# Swapping residues in an antibody against FliS

The target is the flagellar export chaperone FliS from Nocardioides: MTSMQSNARSAYTQNAVGTASPSTLLVMLFDRLVLDCERGLRATMARDNLEANKQYVHAQSIVSHLQGSLDPEGWSGGRELMALYAYLQRRLIQANVRHDVKVGREVVALTRHLRDTWKRAAQLVDQGAS

The starting binder is an antibody Fv: VH: EVQLQQSGPELVKPGASVKMSCKASGYDFTDYNMHWVKQKPGQGLEWIGYIDPKDGETKYNEKFKGKATLTSDKSSSTAYMELSSLTSEDSAVYYCARLEDDSYWGQGTLVTVSA VL: DIVMTQSPATLSVTPGDRVSLSCRASQSILGPIHWYRQKSHESPRLLIKYMSTLESGIPSRFSGSGSGSDFTLSINSVEPEDVGVYYCQNVFMGSYTFGSGTKLEIK

Predicted structure:
């Protein structure tokens, strides 16, 4: 099995100790990243710059953690994923600093795509374990 | 309701330039990029580039760098595309479009390059 | 830089057939693609955004899937109204390039 889901999962070497599978923890990180971006966008639309900054900075910390956990040479898509994370970091800064709702919508869409991809991969692993 | 209204058809000579317009209504013009798309008769869609009306930043498909120039005017909610050094290969319908998330398209501007 | 190649160029089918339209990127991308349909003499219409999300008003017989460099639009029971040219669109990292197109015809 050399699918994108299997290859991408194997590129992450960190594991949270004690309470959930590595795939479950990764999906939880993506769920929170999406929530941060959605909250950041809503705050920007409401002109609440302090709240937007709080949410987008937290989103950036999640992306930094994902970047730090990824071995970009660990599988054929790793460099592309690292490039996507770098792009996402730049767009998060721009959404926050420029108060830019179209960049905010883009980061929400991209992070939702990432989350949905990894949730689907996690579901396939769980079903295959039976 | 979002509407993108484009300028009328153009008949131009080889070597000339043409500038067409796309007037947006029904949304905040600076909240979305404006894209331009080429379609030759009976052929597929080619993405030309976009402009960010908020600050005038552009991104171009490499194929169209030097051919197309994108500008906008926030006060009139109007995007513009200029095509330079026209040849018969530039004869096409040119669409403006808002492509992020939801998709809205202008009616197209027909450009015919004829000696 | 990324070229999106669609196959087949033309697909002739009978109403009720299940069809799959292929879109291949010239290099592996992680990012999403959109799918459009263009009917004769009309502007393109968005069908599927971000790989698999149906646009409002699009019937559930349409679905999208794929990863890496290979993407698929599926129609599980073609209807006569589905005739037109279908385009994939790369939206990876602010690129918006269209595929070469697949014409869907009813026999």
């Amino acid at each position: 099995m050399t699918s994108m889901q299997s290859n991408a999962r194997s590129a992450y070497t960190q594991n949270a100790v004690g309470t959930a599978s590595p795939s479950t923890l990764l999906v939880m990180l993506f769920d929170r990243l999406v929530l941060d971006c959605e909250r950041g966008l809503r705050a920007t639309m409401a002109r609440d710059n302090l709240e937007a900054n709080k949410q987008y900075v937290h989103a950036q910390s999640i992306v930094s953690h994902l970047q730090g956990s990824l071995d970009p040479e660990g599988w054929s898509g790793g460099r592309e994923l690292m490039a996507l994370y770098a792009y996402l970091q730049r767009r998060l800064i721009q959404a926050n600093v420029r108060h830019d709702v179209k960049v905010g919508r883009e980061v929400v869409a991209l992070t939702r795509h990432l989350r949905d991809t990894w949730k689907r991969a996690a579901q396939l692993v769980d079903q295959g374990a039976s | 309701e979002v509407q993108l209204q484009q300028s009328g058809p153009e008949l131009v000579k080889p070597g000339a330039s043409v500038k067409m317009s796309c007037k947006a209504s029904g949304y905040d013009f600076t909240d979305y990029n404006m894209h331009w798309v080429k379609q030759k008769p009976g052929q597929g869609l080619e993405w030309i580039g976009y402009i960010d009306p908020k600050d005038g930043e552009t991104k171009y498909n490499e194929k169209f760098k030097g051919k197309a120039t994108l500008t906008s005017d926030k006060s009139s909610s109007t995007a513009y595309m200029e095509l330079s050094s026209l040849t018969s290969e530039d004869s096409a319908v040119y669409y403006c479009a808002r492509l992020e998330d939801d998709s809205y398209w202008g009616q197209g501007t027909l450009v015919t390059v004829s000696a | 830089d990324i070229v999106m190649t669609q196959s087949p160029a033309t697909l002739s089918v009978t109403p009720g057939d299940r069809v799959s339209l292929s879109c291949r990127a010239s290099q592996s991308i992680l990012g999403p693609i959109h799918w459009y349909r263009q009917k004769s003499h009309e502007s393109p219409r968005l069908l599927i955004k971000y790989m698999s999300t149906l646009e409002s008003g699009i019937p559930s017989r349409f679905s999208g899937s794929g990863s890496g460099s290979d993407f698929t639009l599926s129609i599980n029971s073609v209807e006569p109204e589905d005739v037109g040219v279908y385009y994939c669109q790369n939206v990876f990292m602010g690129s918006y390039t269209f595929g070469s197109g697949t014409k869907l015809e009813i026999k």

The site is a largely helical surface with a hydrophobic stretch around Leu81 and Leu84 and a basic stretch around Arg98, Lys102 and Arg105. Binder residues are marked HC (heavy chain) or LC (light chain), and unmarked residues are the target's. Numbering is sequential along each chain.

All structures and binding effects here are computed, not measured, and may be mistaken. Each variant is compared with the parent sequence, the best design so far.

## HC Lys54Asp/LC Ser28Thr

HC Lys54, in CDR-H2, hydrogen-bonds to the Arg98 backbone, while LC Ser28, in CDR-L1, grazes Glu80. What does swapping both do?

The pair is predicted to be tolerated, and the parent sequence stays. HC Asp54 loses the bond and only brushes Lys102, while LC Thr28 still grazes Glu80.

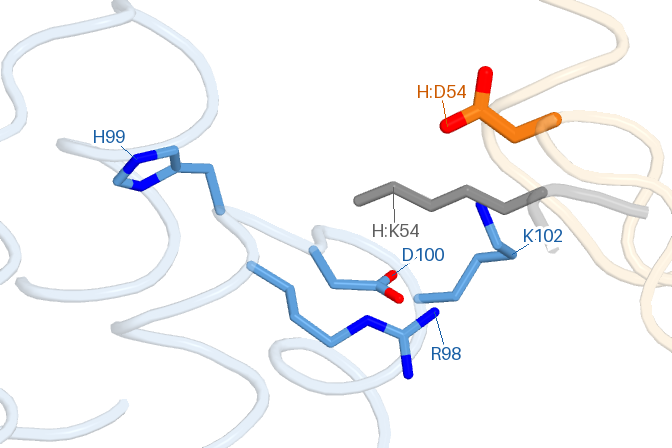
HC Lys54Asp near Arg98 and Lys102, with the old side chain gray, the new one orange and target residues blue. Throughout, dashed lines are the polar contacts of just the one model drawn; the text follows the consensus of the predictions, so the two can differ.

## HC Lys54Ile/LC Pro32Asp

What if HC Lys54 trades its hydrogen-bonding amine for isoleucine, while LC Pro32, against His113 in CDR-L1, becomes acidic?

The variant is predicted to be severely damaging. No reliable binding arrangement emerges. Burying a charge at LC 32 may be costly, but neither swap is isolated.

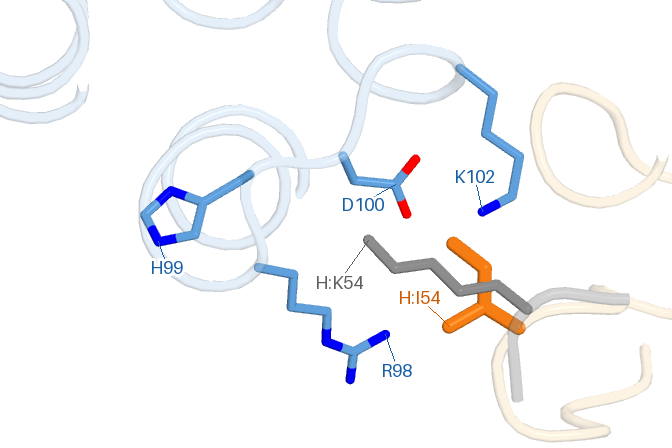
HC Lys54Ile near Arg98 and Lys102.

## LC Met93Pro

LC Met93, in CDR-L3, lies against Ala83, Leu84 and Tyr87. How does proline fare here?

It is predicted to weaken binding greatly, and the binder's placement becomes uncertain. Proline probably lacks methionine's reach and may distort the loop.

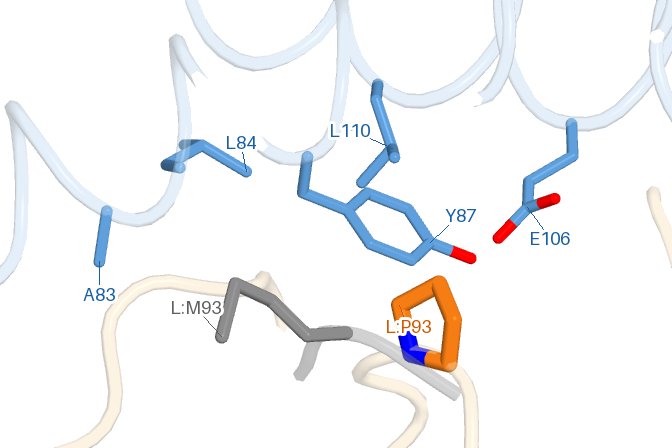
LC Met93Pro near Ala83, Leu84 and Tyr87.

## HC Asp52Gln/LC Tyr50Phe

HC Asp52, in CDR-H2, forms a salt bridge with Lys102 close to the like-charged Asp100. LC Tyr50, in CDR-L2, rests on Ala109. What follows from removing the charge and the hydroxyl?

This variant comes out far behind in the prediction, without a dependable pose. Losing the salt bridge is a plausible cause, though the swaps cannot be separated.

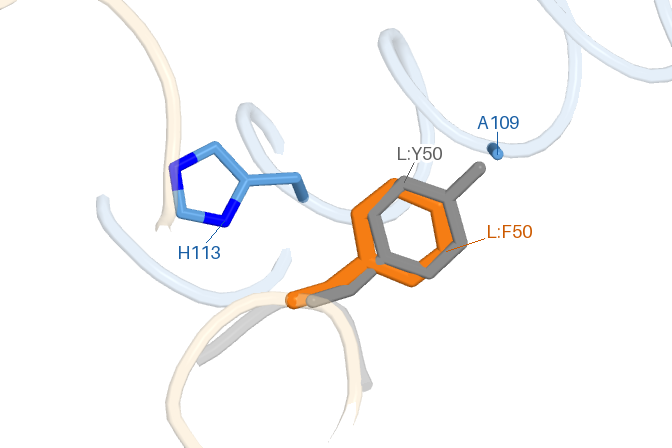
LC Tyr50Phe near Ala109 and His113, overlaid on the earlier pose.

## LC Ile29Ala/Leu30Ala

In CDR-L1, LC Ile29 makes no lasting target contact, while LC Leu30 touches Met4, Glu80 and Leu81 and bonds to His113 through its backbone. What does trimming both do?

It is expected to reduce affinity. Neither alanine keeps hold of the target, the binder shifts, and HC Thr30 loses its bond to Lys102. The leucine may be an anchor, or the isoleucine may support the loop.

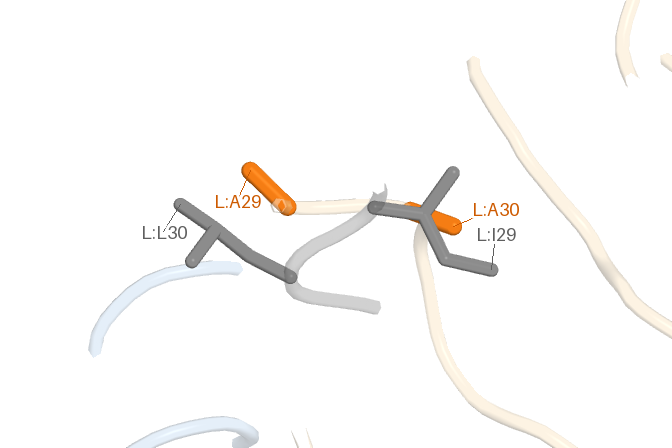
LC Ile29Ala/Leu30Ala, with the old binder overlaid on the new pose and no target residue close enough to draw.

## HC Tyr32Trp/Asn33Tyr

In CDR-H1, HC Tyr32 leans on Arg105 and HC Asn33 on Lys102. What do larger side chains do here?

They are predicted to strengthen binding, and this variant becomes the parent sequence. Both contacts persist, and HC Tyr33 adds a hydrogen bond to Arg91. Aromatic rings probably suit these long basic side chains, though each swap's share is unknown.

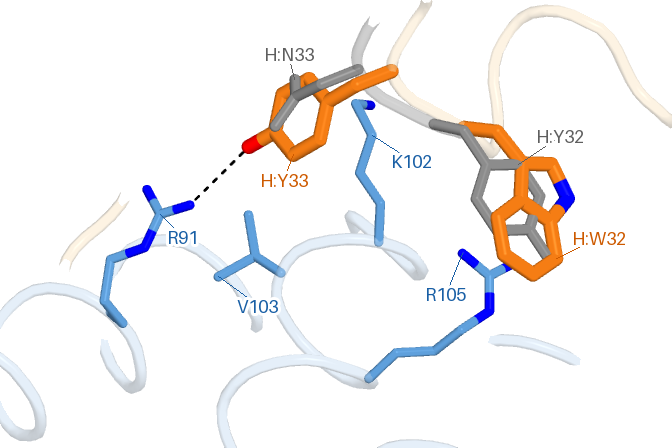
HC Tyr32Trp/Asn33Tyr near Arg91, Lys102 and Arg105.

## LC Gly94Gln

LC Gly94, in CDR-L3, skims Tyr87 and Glu106. Does a polar side chain matter here?

The prediction is essentially unchanged, so the swap is not kept. LC Gln94 lies against Tyr87 and hydrogen-bonds to it, perhaps only repaying the cost of immobilizing a flexible side chain.

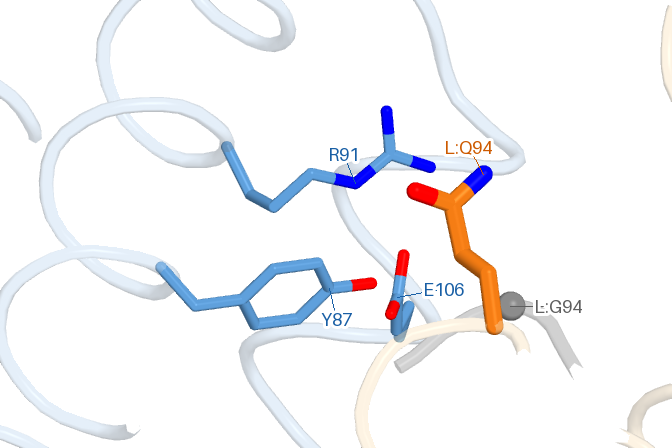
LC Gly94Gln near Tyr87, Arg91 and Glu106.

## LC Met51Leu/Gly94Gln

What if that glutamine is paired with leucine in place of LC Met51, a CDR-L2 residue now only grazing His113?

The pair is predicted to be advantageous, and both swaps carry forward. LC Leu51 settles against His113, while LC Gln94 makes only light contacts. Since glutamine alone changes little, leucine's closer fit probably makes the difference.

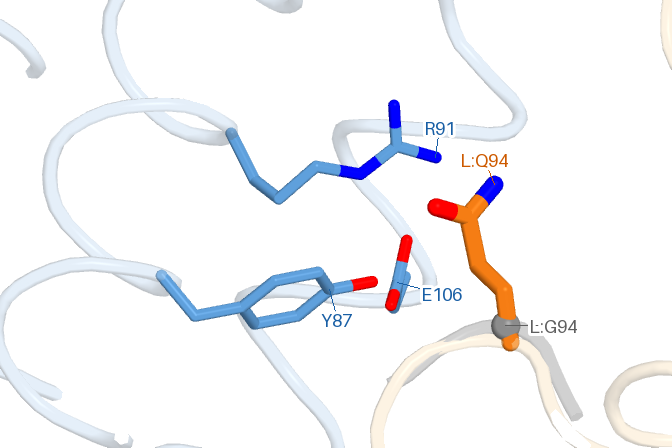
LC Gly94Gln near Tyr87, Arg91 and Glu106.

## LC Tyr50Phe/Leu51Tyr

LC Tyr50 touches Ala109, and LC Leu51 touches His113. How does a phenylalanine and tyrosine pair compare?

It comes out behind in the prediction. Both contacts survive and LC Tyr51 hydrogen-bonds to Arg120, but LC Pro32 leaves His113. The larger ring may crowd this spot, or the hydroxyl at LC 50 may matter.

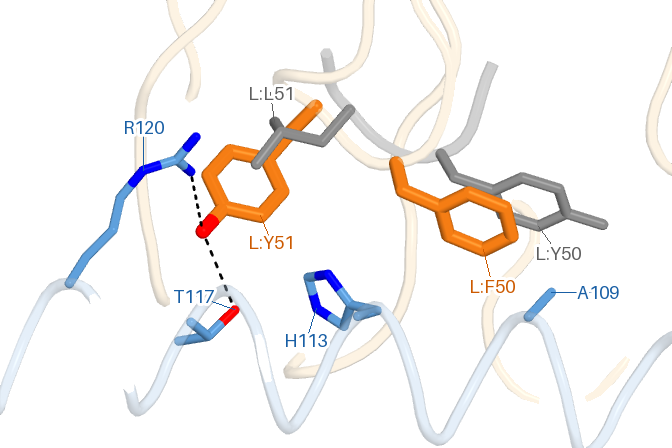
LC Tyr50Phe/Leu51Tyr near Ala109, His113 and Arg120.

## HC Thr30Trp/LC Gln94Val

HC Thr30, in CDR-H1, bonds to Lys102 through its backbone, and LC Gln94 brushes Tyr87, Arg91 and Glu106. What happens when both turn hydrophobic?

The swaps are predicted to weaken binding. HC Trp30 loses the bond and HC Asp31 slips off Val101, while LC Val94 keeps the same faint contacts. Tryptophan may disturb its loop, but it is not tested alone.

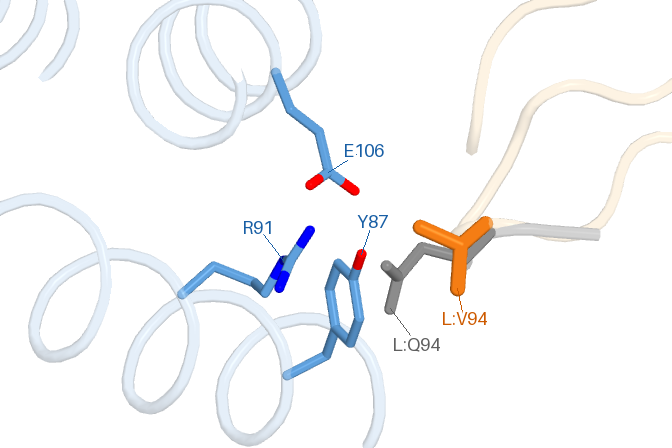
LC Gln94Val near Tyr87, Arg91 and Glu106.

## LC Gly31Met/Leu51Phe

LC Gly31, in CDR-L1, grazes His113, which LC Leu51 contacts more fully. What does added bulk at both positions do?

It is predicted to be damaging. LC Phe51 reaches His113 and Arg120, LC Met31 adds little, and LC Leu30 loses Glu80. Either swap might crowd the space around His113.

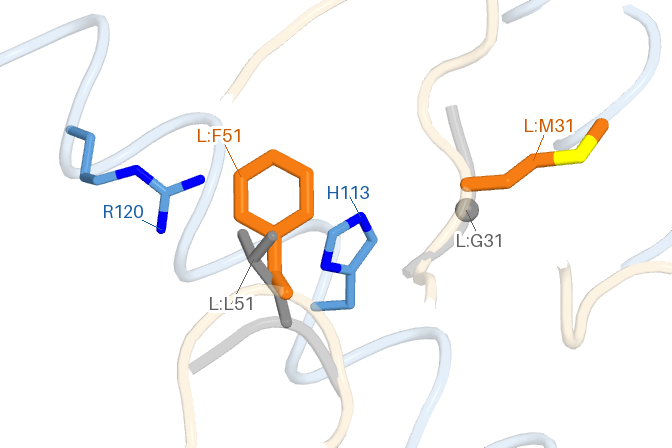
LC Gly31Met/Leu51Phe near His113 and Arg120.

## LC Pro32Leu

LC Pro32 sits against His113. How does leucine compare?

This swap is expected to enhance affinity and joins the parent sequence. LC Leu32 spans Leu84, Leu110 and His113, apparently filling a hydrophobic patch beyond proline's reach. LC Tyr50 gains contact with His113 as LC Leu51 loses it.

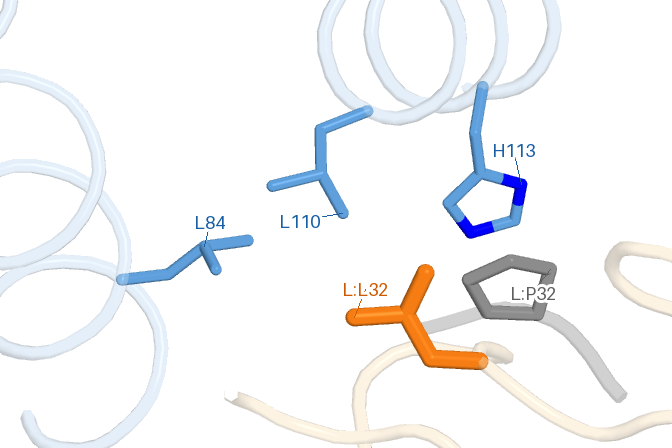
LC Pro32Leu near Leu84, Leu110 and His113.

## LC Gly31Gln

LC Gly31 still only skims His113. What does glutamine do in its place?

The variant falls far behind in the prediction. LC Gln31 hydrogen-bonds to His113, but the binder moves, separating HC Tyr33 from Arg91 and LC Leu30 from Leu81. The loop may need glycine's small size or backbone freedom.

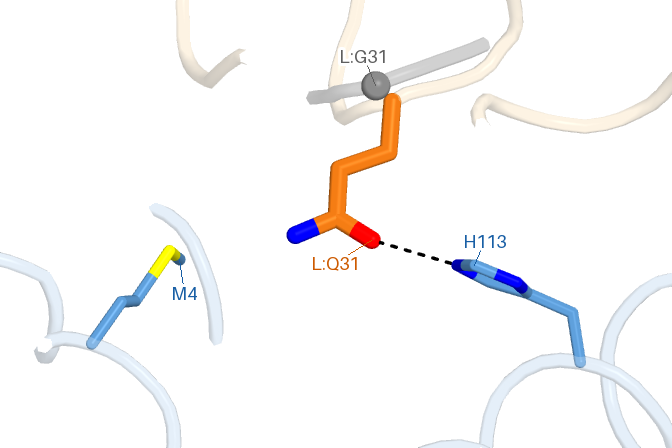
LC Gly31Gln near Met4 and His113, with the old binder overlaid on the new pose.

## HC Asp31Glu/Lys54Asp

HC Asp31, in CDR-H1, touches Val101 and bonds to Arg105 through its backbone. HC Lys54 bonds to the backbones of Arg98 and His99. What follows from lengthening the acid and reversing the lysine's charge?

The combination is expected to reduce affinity. HC Glu31 gains a salt bridge to Arg105 but leaves Val101, and HC Asp54 loses both bonds. These losses may outweigh the bridge, although HC Asp54 is tolerated in the first variant.

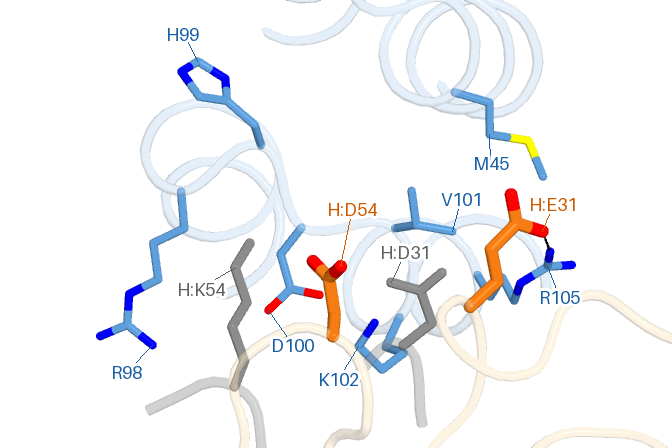
HC Asp31Glu/Lys54Asp near Arg98, His99, Val101 and Arg105.

## LC Gly31Tyr

How does an aromatic ring fare in place of LC Gly31, at the edge of His113?

It is predicted to weaken binding sharply. LC Tyr31 contacts Leu84, Leu110 and His113 and bonds to the Leu110 backbone, but the pose changes, breaking the bonds from HC Thr30 to Lys102 and HC Tyr33 to Arg91. As with glutamine, making room seems to cost contacts elsewhere.

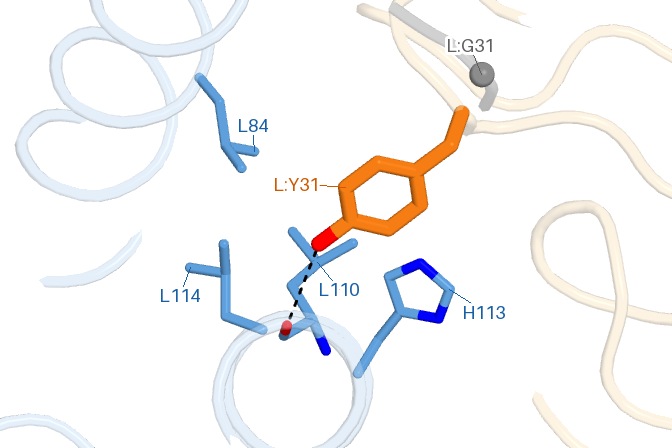
LC Gly31Tyr near Leu84, Leu110 and His113, with the old binder overlaid on the new pose.

## HC Asp31Glu

What does glutamate alone do in place of HC Asp31, which meets Val101 and Arg105?

It is predicted to be tolerated, leaving the parent sequence in place. HC Glu31 keeps the backbone bond to Arg105 but approaches the like-charged Asp100. The earlier pair's setback therefore probably involves HC Lys54Asp.

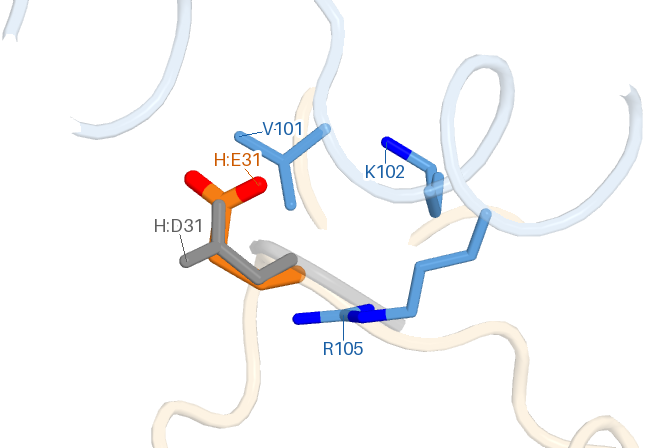
HC Asp31Glu near Val101, Lys102 and Arg105.

## HC Asp31Asn/LC Phe92Tyr

What if HC Asp31 loses its charge beside Arg105, while LC Phe92, against Glu80 in CDR-L3, gains a hydroxyl?

The variant comes out level in the prediction and is not adopted. HC Asn31 keeps the backbone bond but leaves Val101, while LC Tyr92 bonds to the Glu80 backbone and reaches Leu84. Gains and losses may cancel.

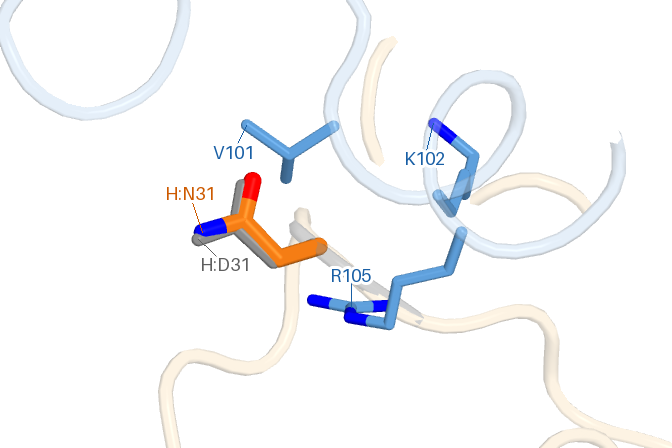
HC Asp31Asn near Val101, Lys102 and Arg105.

## What the predictions favor

The best design carries HC Tyr32Trp/Asn33Tyr and LC Pro32Leu/Met51Leu/Gly94Gln, and is predicted to bind far more strongly than the start, with a confidently modelled interface: VH: EVQLQQSGPELVKPGASVKMSCKASGYDFTDWYMHWVKQKPGQGLEWIGYIDPKDGETKYNEKFKGKATLTSDKSSSTAYMELSSLTSEDSAVYYCARLEDDSYWGQGTLVTVSA VL: DIVMTQSPATLSVTPGDRVSLSCRASQSILGLIHWYRQKSHESPRLLIKYLSTLESGIPSRFSGSGSGSDFTLSINSVEPEDVGVYYCQNVFMQSYTFGSGTKLEIK

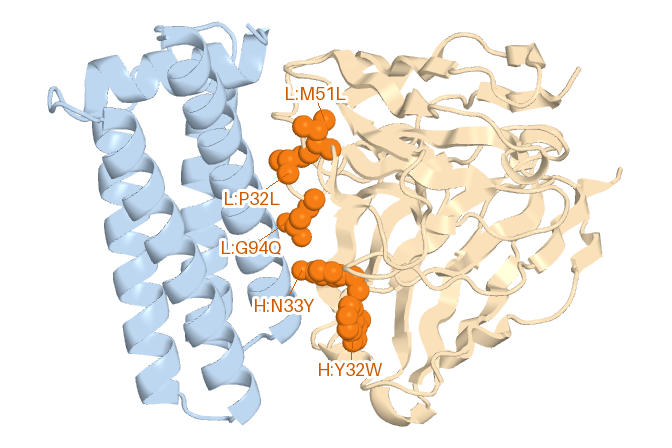
The final complex, with the target pale blue, the binder pale orange and changed side chains as orange spheres.

Against the basic stretch, the predictions favor aromatics at HC 32 and 33, meeting Arg105, Lys102 and Arg91. Acids at HC 52 and 57 pair with Lys102 and Arg98. The backbones of HC 30 and 31 add hydrogen bonds, and the side chain at HC 31 has some latitude.

Against the hydrophobic stretch, they favor leucines at LC 30 and 32 and methionine at LC 93, together covering Leu81, Leu84, Tyr87, Leu110 and His113. Nearby, they favor tyrosine at LC 50 and leucine at LC 51.

They argue against replacing LC Gly31 with larger residues or placing proline at LC 93. Paired swaps also caution against aromatics at LC 51, tryptophan at HC 30, an acid at LC 32 and neutralizing HC Asp52. Above all, they disfavor new contacts that displace the binder from those it already has.